Scientist: Which surface of the target does this binder cover?

Colleague: A mostly helical face of a HEAT repeat domain-containing protein from Euryarchaeota, along with nearby loops. All the structures, and every gain, loss or tie, are computational estimates rather than measurements.

Scientist: The target sequence is: MNGMLEESTGGNEQERWKAVSEMRRLGPQAVDYLIINLWDHDKMVRMAAVDALGSIGDPRAYEHLVSLIEDPDHDIRFACVNALGNLGDERATGPLKKACRDKNGYVRTIAAEILEKMLSAKKDSS

The starting nanobody, numbered sequentially along the chain rather than by an antibody scheme, is: QVQLQESGGGLVQAGGSLRLSCAASGRVDSIKVMGWYRQAPGKERELVATIIDDGRTVYADSVRGRFTIARDNAKNTVYLQMNSLNPEDTAVYYCNAKVRDRTTGRPEEYWGQGTQVTVSS

Computed backbone of the complex, before any changes:
């Protein structure tokens, strides 16, 4: 026994993924737990947390979601941009402009669409 | 790289208190979440308490109101104050850090060696 505890933290990644996916039903009560799961080593768990936070739409998630625009996985970056669009937080303008230069074409496309929607909404509200 | 060093475990009677410490060294500015997990014999490791880099805390239901996690930023150390201990709290307690590599953006996870907590009735 190496004495080392491995990355399985109270369950395998499938069990964690299911738990995270189901937490969206709890709404804002789940936000802090979901934020923890944004840093899971498993891509599927991170994806589920991003999607859940975007669906909940609580602004507490903004700072942590925006940091995932630099995730090495383009599927995570795409999900992050989409979740930021769902939040509608105007602070995302800069990060979304950066995502418009993403090396992945799907990330660029969704970032441009969301950025335009946000800028249009800002103009209407002034 | 982040290294985690735990201390403070031991034997305590039911109703007693212990304070665990976890000192972080290395690239501590990249840490996003720190916390404590525990594993009792024959059980899977479970979350006990975490503190997010923005100061928010999360507790397992089984320890809420009895355990308190806190961070000392000057020492890069997190503490777990464990009060009203009962035998079901007996486990090896592990410190955990979740980081984002500032160069690659890759999420990484680090564990301490574990410290035994034993609560006797």
């Amino acid at each position: 026994m190496n004495g080392m505890l491995e990355e399985s933290t109270g369950g395998n990644e499938q069990e964690r993924w299911k738990a995270v996916s189901e937490m969206r039903r709890l709404g804002p009560q789940a936000v802090d737990y979901l934020i923890i799961n944004l840093w899971d080593h498993d891509k599927m768990v991170r994806m589920a947390a991003v999607d859940a936070l975007g669906s909940i739409g609580d602004p507490r998630a903004y700072e942590h979601l925006v940091s995932l625009i630099e995730d090495p996985d383009h599927d995570i970056r795409f999900a992050c941009v989409n979740a930021l669009g769902n939040l509608g937080d105007e602070r995302a303008t800069g990060p979304l402009k950066k995502a418009c230069r993403d090396k992945n074409g799907y990330v660029r496309t969704i970032a441009a669409e969301i950025l335009e929607k946000m800028l249009s909404a800002k103009k209407d509200s002034s | 790289q982040v290294q985690l060093q735990e201390s403070g475990g031991g034997l305590v009677q039911a109703g007693g208190s212990l304070r665990l410490s976890c000192a972080a060294s290395g690239r501590v500015d990249s840490i996003k979440v720190m916390g404590w997990y525990r594993q009792a014999p024959g059980k899977e490791r479970e979350l006990v308490a975490t503190i997010i880099d923005d100061g928010r805390t999360v507790y397992a239901d089984s320890v809420r109101g009895r355990f308190t996690i806190a961070r000392d930023n000057a020492k890069n150390t997190v503490y777990l104050q464990m009060n009203s201990l009962n035998p079901e709290d007996t486990a090896v307690y592990y410190c955990n850090a979740k980081v984002r590599d500032r160069t690659t953006g890759r999420p990484e996870e680090y564990w301490g060696q574990g410290t035994q907590v034993t609560v006797s009735s």

Where does it touch?

Colleague: In CDR1, K32 and V33 lie against target W39, as do K98 and R100 in CDR3. CDR2 covers target D32, I35 and I36 and reaches target H64. This design is the current lead, and each variant is built on the lead and compared with it.

Scientist: Good or bad for binding: K32Y + R56K?

Colleague: Very bad, by prediction, and the binder has no reliable placement. Binder K32 lay against target W39, while R56 in CDR2 made a salt bridge to target D32 and a hydrogen bond to target R60's backbone. Lysine keeps the charge but may not bridge both, and tyrosine may crowd the tryptophan.

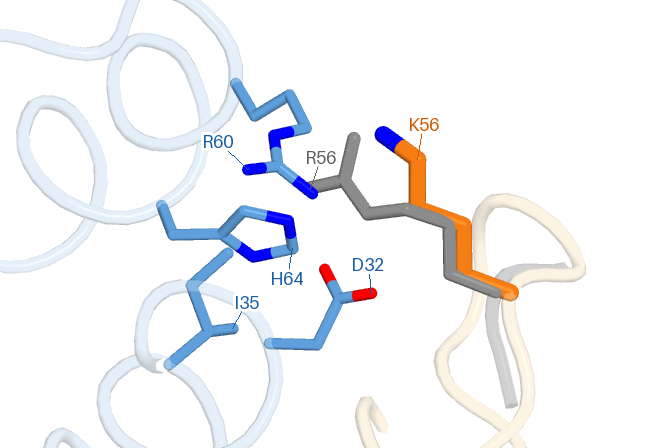
R56K near target D32, I35, R60 and H64, with the old side chain gray, the new one orange and target residues blue, as in all the close-ups. These views use one predicted model apiece and draw its polar contacts as dashes; only those that persist from model to model count as bonds in the text.

Scientist: Would R100Q + G105A hurt how it sticks?

Colleague: Yes, it's predicted to hurt, though the pose is uncertain. Glutamine cannot keep binder R100's salt bridge to target D71. G105, also in CDR3, only grazed the target, but alanine could restrict the loop's shape.

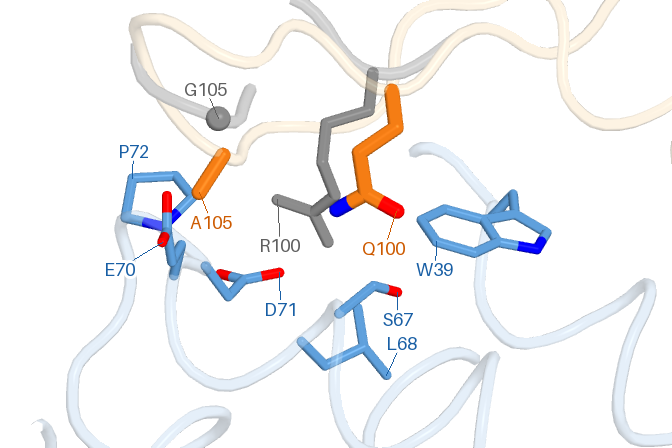
R100Q + G105A laid onto the earlier design's pose, near target W39, D71 and P72.

Scientist: Is binding impaired by D54F + R100Y?

Colleague: Yes, severely in the prediction, with no dependable pose. Phenylalanine cannot make the hydrogen bond from D54 in CDR2 to target H64, and tyrosine gives up the salt bridge to target D71. This pair can't tell us which matters.

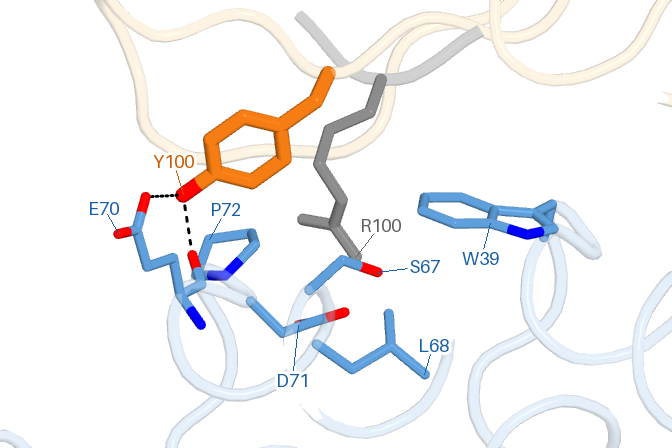
R100Y beside target W39, S67 and D71.

Scientist: Does T57K + R100A bind more tightly than the current lead?

Colleague: No, it's expected to bind far less tightly, and its position is unresolved. T57 in CDR2 only brushed target D32. Alanine at binder position 100 is too short to cover target W39 or reach D71, a plausible cost.

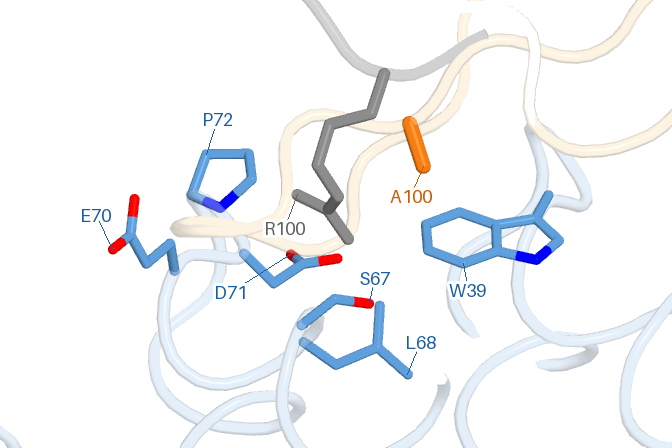
R100A laid onto the earlier design's pose, near target W39 and D71.

Scientist: After D54S + E109P, how well does it bind?

Colleague: About as well as before, as modelled. Serine loses the hydrogen bond to target H64, while P109 in CDR3 rests on target H41, which the glutamate hardly reached. Binder R106 joins it there. Loss and gain may cancel, and we keep the starting design.

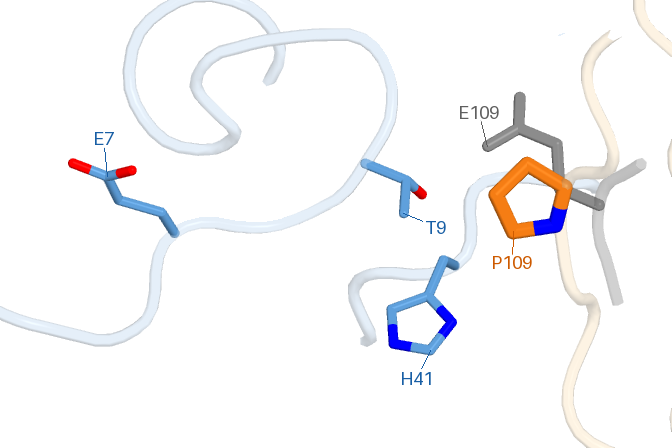
E109P near target E7, T9 and H41.

Scientist: I52T + E109D: good or bad?

Colleague: Predicted to be very bad, with no settled pose. I52 in CDR2 sat on target I35 and I36, and threonine offers them less nonpolar surface. Aspartate shortens a side chain that only skimmed target H41. I can't separate their effects.

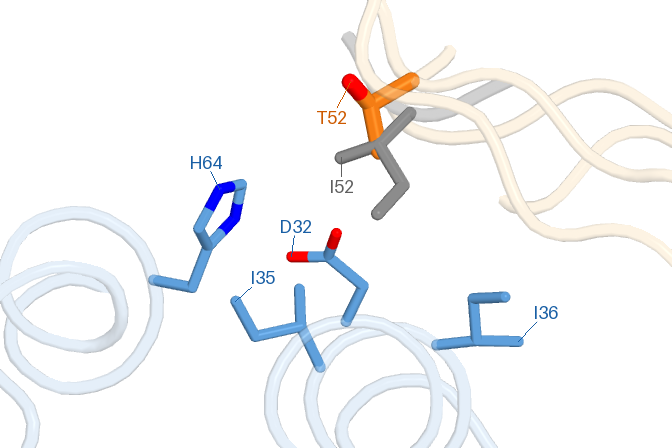
I52T laid onto the earlier design's pose, near target I35 and I36.

Scientist: Would V33I + G105E hurt?

Colleague: No, I'd expect no real effect. The longer I33 reaches target I36 as well as W39, but the binder shifts and its I52 leaves target I35, perhaps an even trade. E105 stays at the fringe, like the glycine. Neither mutation is kept.

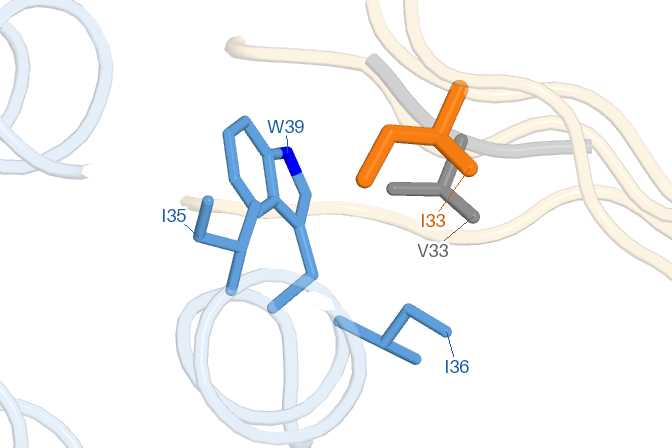
V33I beside target I35, I36 and W39.

Scientist: Do R56S + T104S impair binding?

Colleague: Yes, it's predicted to be impaired. Serine scarcely reaches target D32, so the arginine's packing, salt bridge and hydrogen bond all go. Position 104 in CDR3 grazes target P72 either way. A new hydrogen bond from binder Y59's backbone to target Y33 apparently can't compensate.

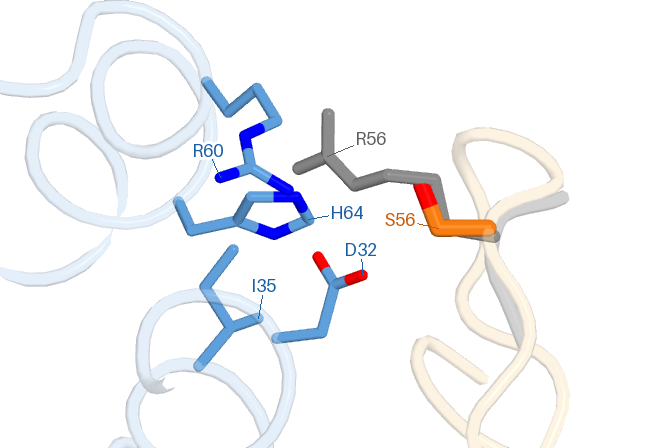
R56S near target D32, I35, R60 and H64.

Scientist: Does D53A + E109D bind more tightly than the current lead?

Colleague: No, less tightly by prediction, and without a trustworthy pose. Binder D53 in CDR2 had only a glancing contact with target H64, as did E109 with target H41. The contacts don't explain this one.

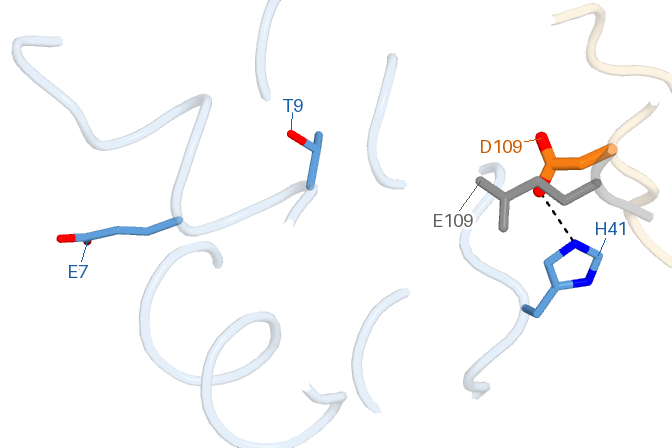
E109D near target E7, T9 and H41.

Scientist: How well does it bind after K32G + V33I?

Colleague: Much less well, computationally, with no clear placement. Both binder residues touched target W39. V33I was tolerated alongside G105E, so I suspect the glycine, which removes the side chain against that ring and may loosen CDR1.

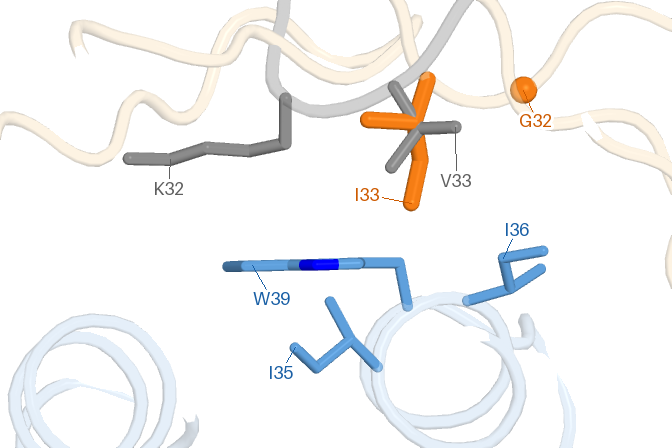
K32G + V33I near target I35, I36 and W39.

Scientist: Good or bad for binding: K98N + P107V?

Colleague: Good, the prediction says, and this becomes the current lead. Binder K98 lay against target W39; the shorter, polar asparagine hydrogen-bonds to its backbone instead. P107 in CDR3 touched only target R46, whereas the branched valine also meets W39, D40 and H41. The pose shifts, bringing binder R56 onto target I35 and taking binder T50 off target I36. Either mutation, or both, could supply the gain.

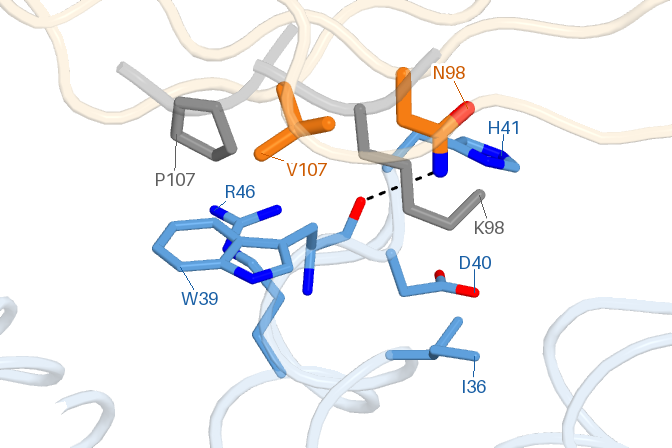
K98N + P107V among target W39, D40, H41 and R46.

Scientist: Would I52T + R56I hurt how it sticks?

Colleague: No, it's predicted to help, so both are carried forward. Binder position 52 moves from target I35 and W39 to I36 and H64. I56 still covers target D32 and I35, losing the salt bridge but also a like-charge approach to target R60. Meanwhile, binder R100 swaps its salt bridge with target D71 for a hydrogen bond to target S67's backbone.

Since serine fared poorly at 56, I infer that nonpolar bulk matters more there than charge. And I52T belonged to a much weaker variant earlier, so its partner mutation or the changed background evidently counts.

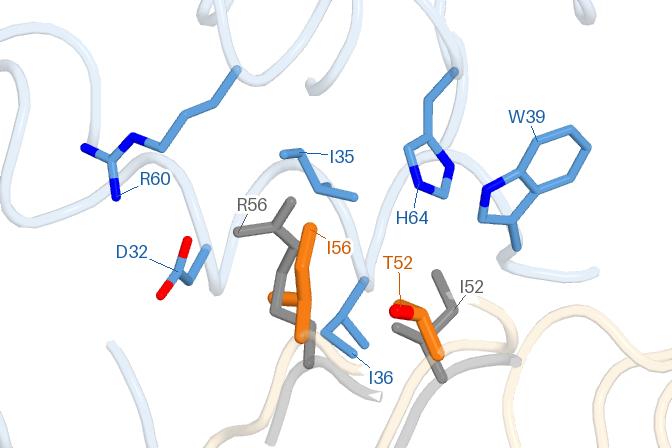
I52T + R56I near target D32, I35, I36, R60 and H64.

Scientist: Is binding impaired by R106G + E109R?

Colleague: No, it's predicted to be preserved. Binder position 106 stays peripheral. R109 keeps the contact with target H41 and adds a salt bridge and backbone hydrogen bond to target E6, but approaches the positive target R16. Binder R100 returns from target S67 to D71, and binder L47 leaves target T9. These exchanges seem to balance, and the current lead stays.

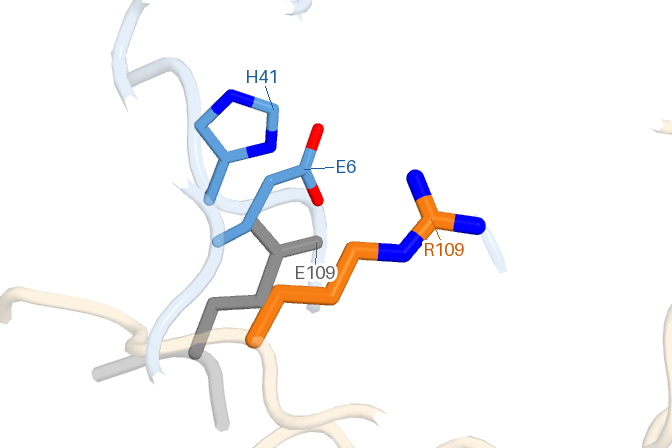
E109R beside target E6 and H41.

Scientist: Does D54S + R100K bind more tightly than the current lead?

Colleague: No, far less tightly in the model. Serine loses the hydrogen bond and packing with target H64. Lysine hardly reaches target W39 or S67, both of which the arginine engaged, and binder V58 comes off target D32. Positive charge alone at 100 seems a poor substitute for arginine's broad, flat end, though the serine may share the blame.

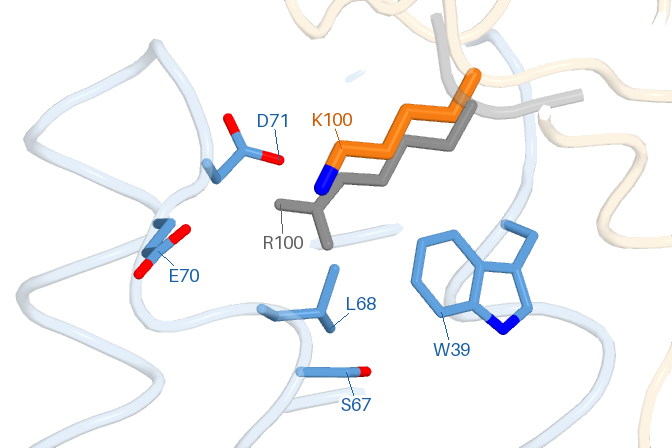
R100K near target W39, S67 and D71.

Scientist: After D54S + G105E, how well does it bind?

Colleague: Far less well is the prediction, with no convincing pose. Each mutation appeared in a neutral variant of the starting design, but with other partners. Here the bond to target H64 may be harder to spare, or glutamate may sit badly near the acidic target E70 and D71.

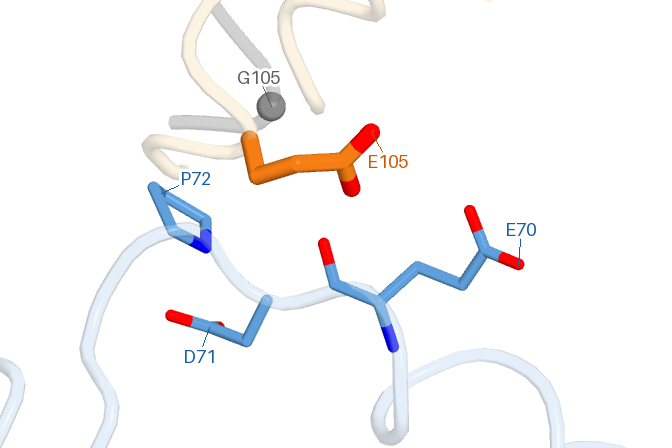
G105E laid onto the earlier design's pose, near target E70, D71 and P72.

Scientist: R100Y + T103W: good or bad?

Colleague: Predicted to be good, making it the current lead. Binder Y100 keeps the contact with target W39 and hydrogen-bonds to D71 in place of the arginine's bond to S67. An aromatic ring tipped with a hydroxyl suits that nonpolar and acidic pair. W103 in CDR3 just brushes target P72, where threonine had no lasting contact, and binder G105's backbone gains a hydrogen bond to target R46. Neither mutation is isolated, but the earlier loss with R100Y may have come from D54F or the older background.

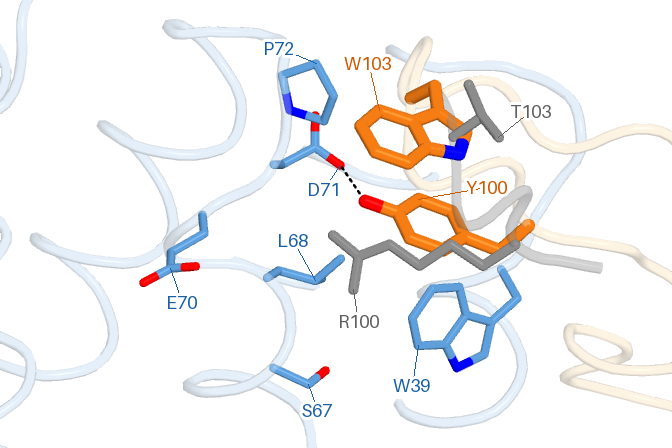
R100Y + T103W near target W39, D71 and P72.

Scientist: Would K32I + R102L hurt?

Colleague: Yes, it's predicted to hurt badly, and the pose becomes uncertain. R102 in CDR3 only skimmed target P72, while binder K32 lay against target W39. Tyrosine, glycine and isoleucine at 32 all appear in much weaker variants, so lysine's long, flexible chain may fit that ring especially well, although each came with a second mutation.

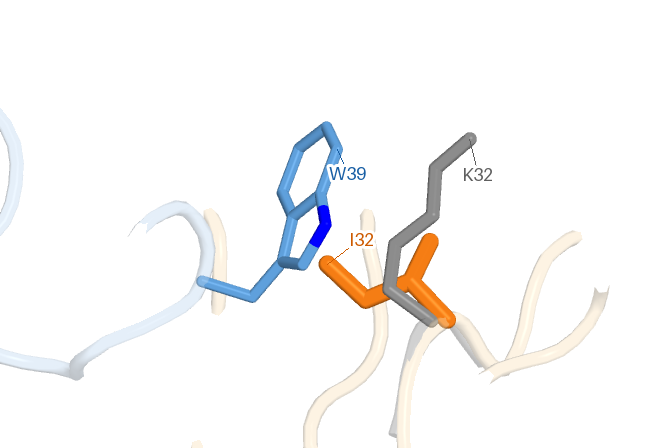
K32I laid onto the earlier design's pose, beside target W39.

Scientist: Which design is best overall?

Colleague: The one carrying I52T + R56I + K98N + R100Y + T103W + P107V. It's predicted to bind far better than the start, with a confidently modelled interface. Its sequence is: QVQLQESGGGLVQAGGSLRLSCAASGRVDSIKVMGWYRQAPGKERELVATITDDGITVYADSVRGRFTIARDNAKNTVYLQMNSLNPEDTAVYYCNANVYDRWTGRVEEYWGQGTQVTVSS

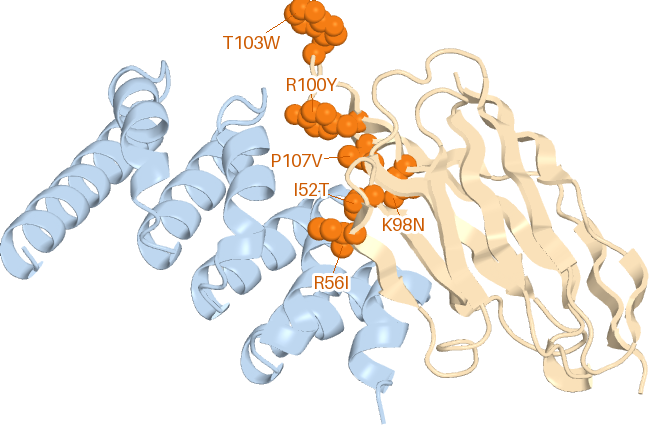
The whole final complex, target pale blue and binder pale orange, with side chains that differ from the start as orange spheres.

Scientist: So what does this target want from a binder?

Colleague: The predictions favor surrounding target W39 with binder K32, V33, Y100 and V107, while N98 hydrogen-bonds to its backbone. The target's D32, Y33, I35 and I36 stretch suits the nonpolar I56 and V58. Polar partners complete the edges: binder D54 for target H64, Y100's hydroxyl for target D71, and the backbones of binder G105 and V107 for target R46 and H41. The binder's framework contributes too, with Y37 and L47 at target T9, D61 at target N2 and R64 at target Y33.

They argue against replacing binder K32, putting serine at 56, giving up D54's hydrogen bond without compensation, or using alanine, glutamine or lysine at 100. Extra salt bridges aren't necessarily rewarded. Since every variant pairs two mutations, these preferences remain inferences, and they can change with the surrounding design.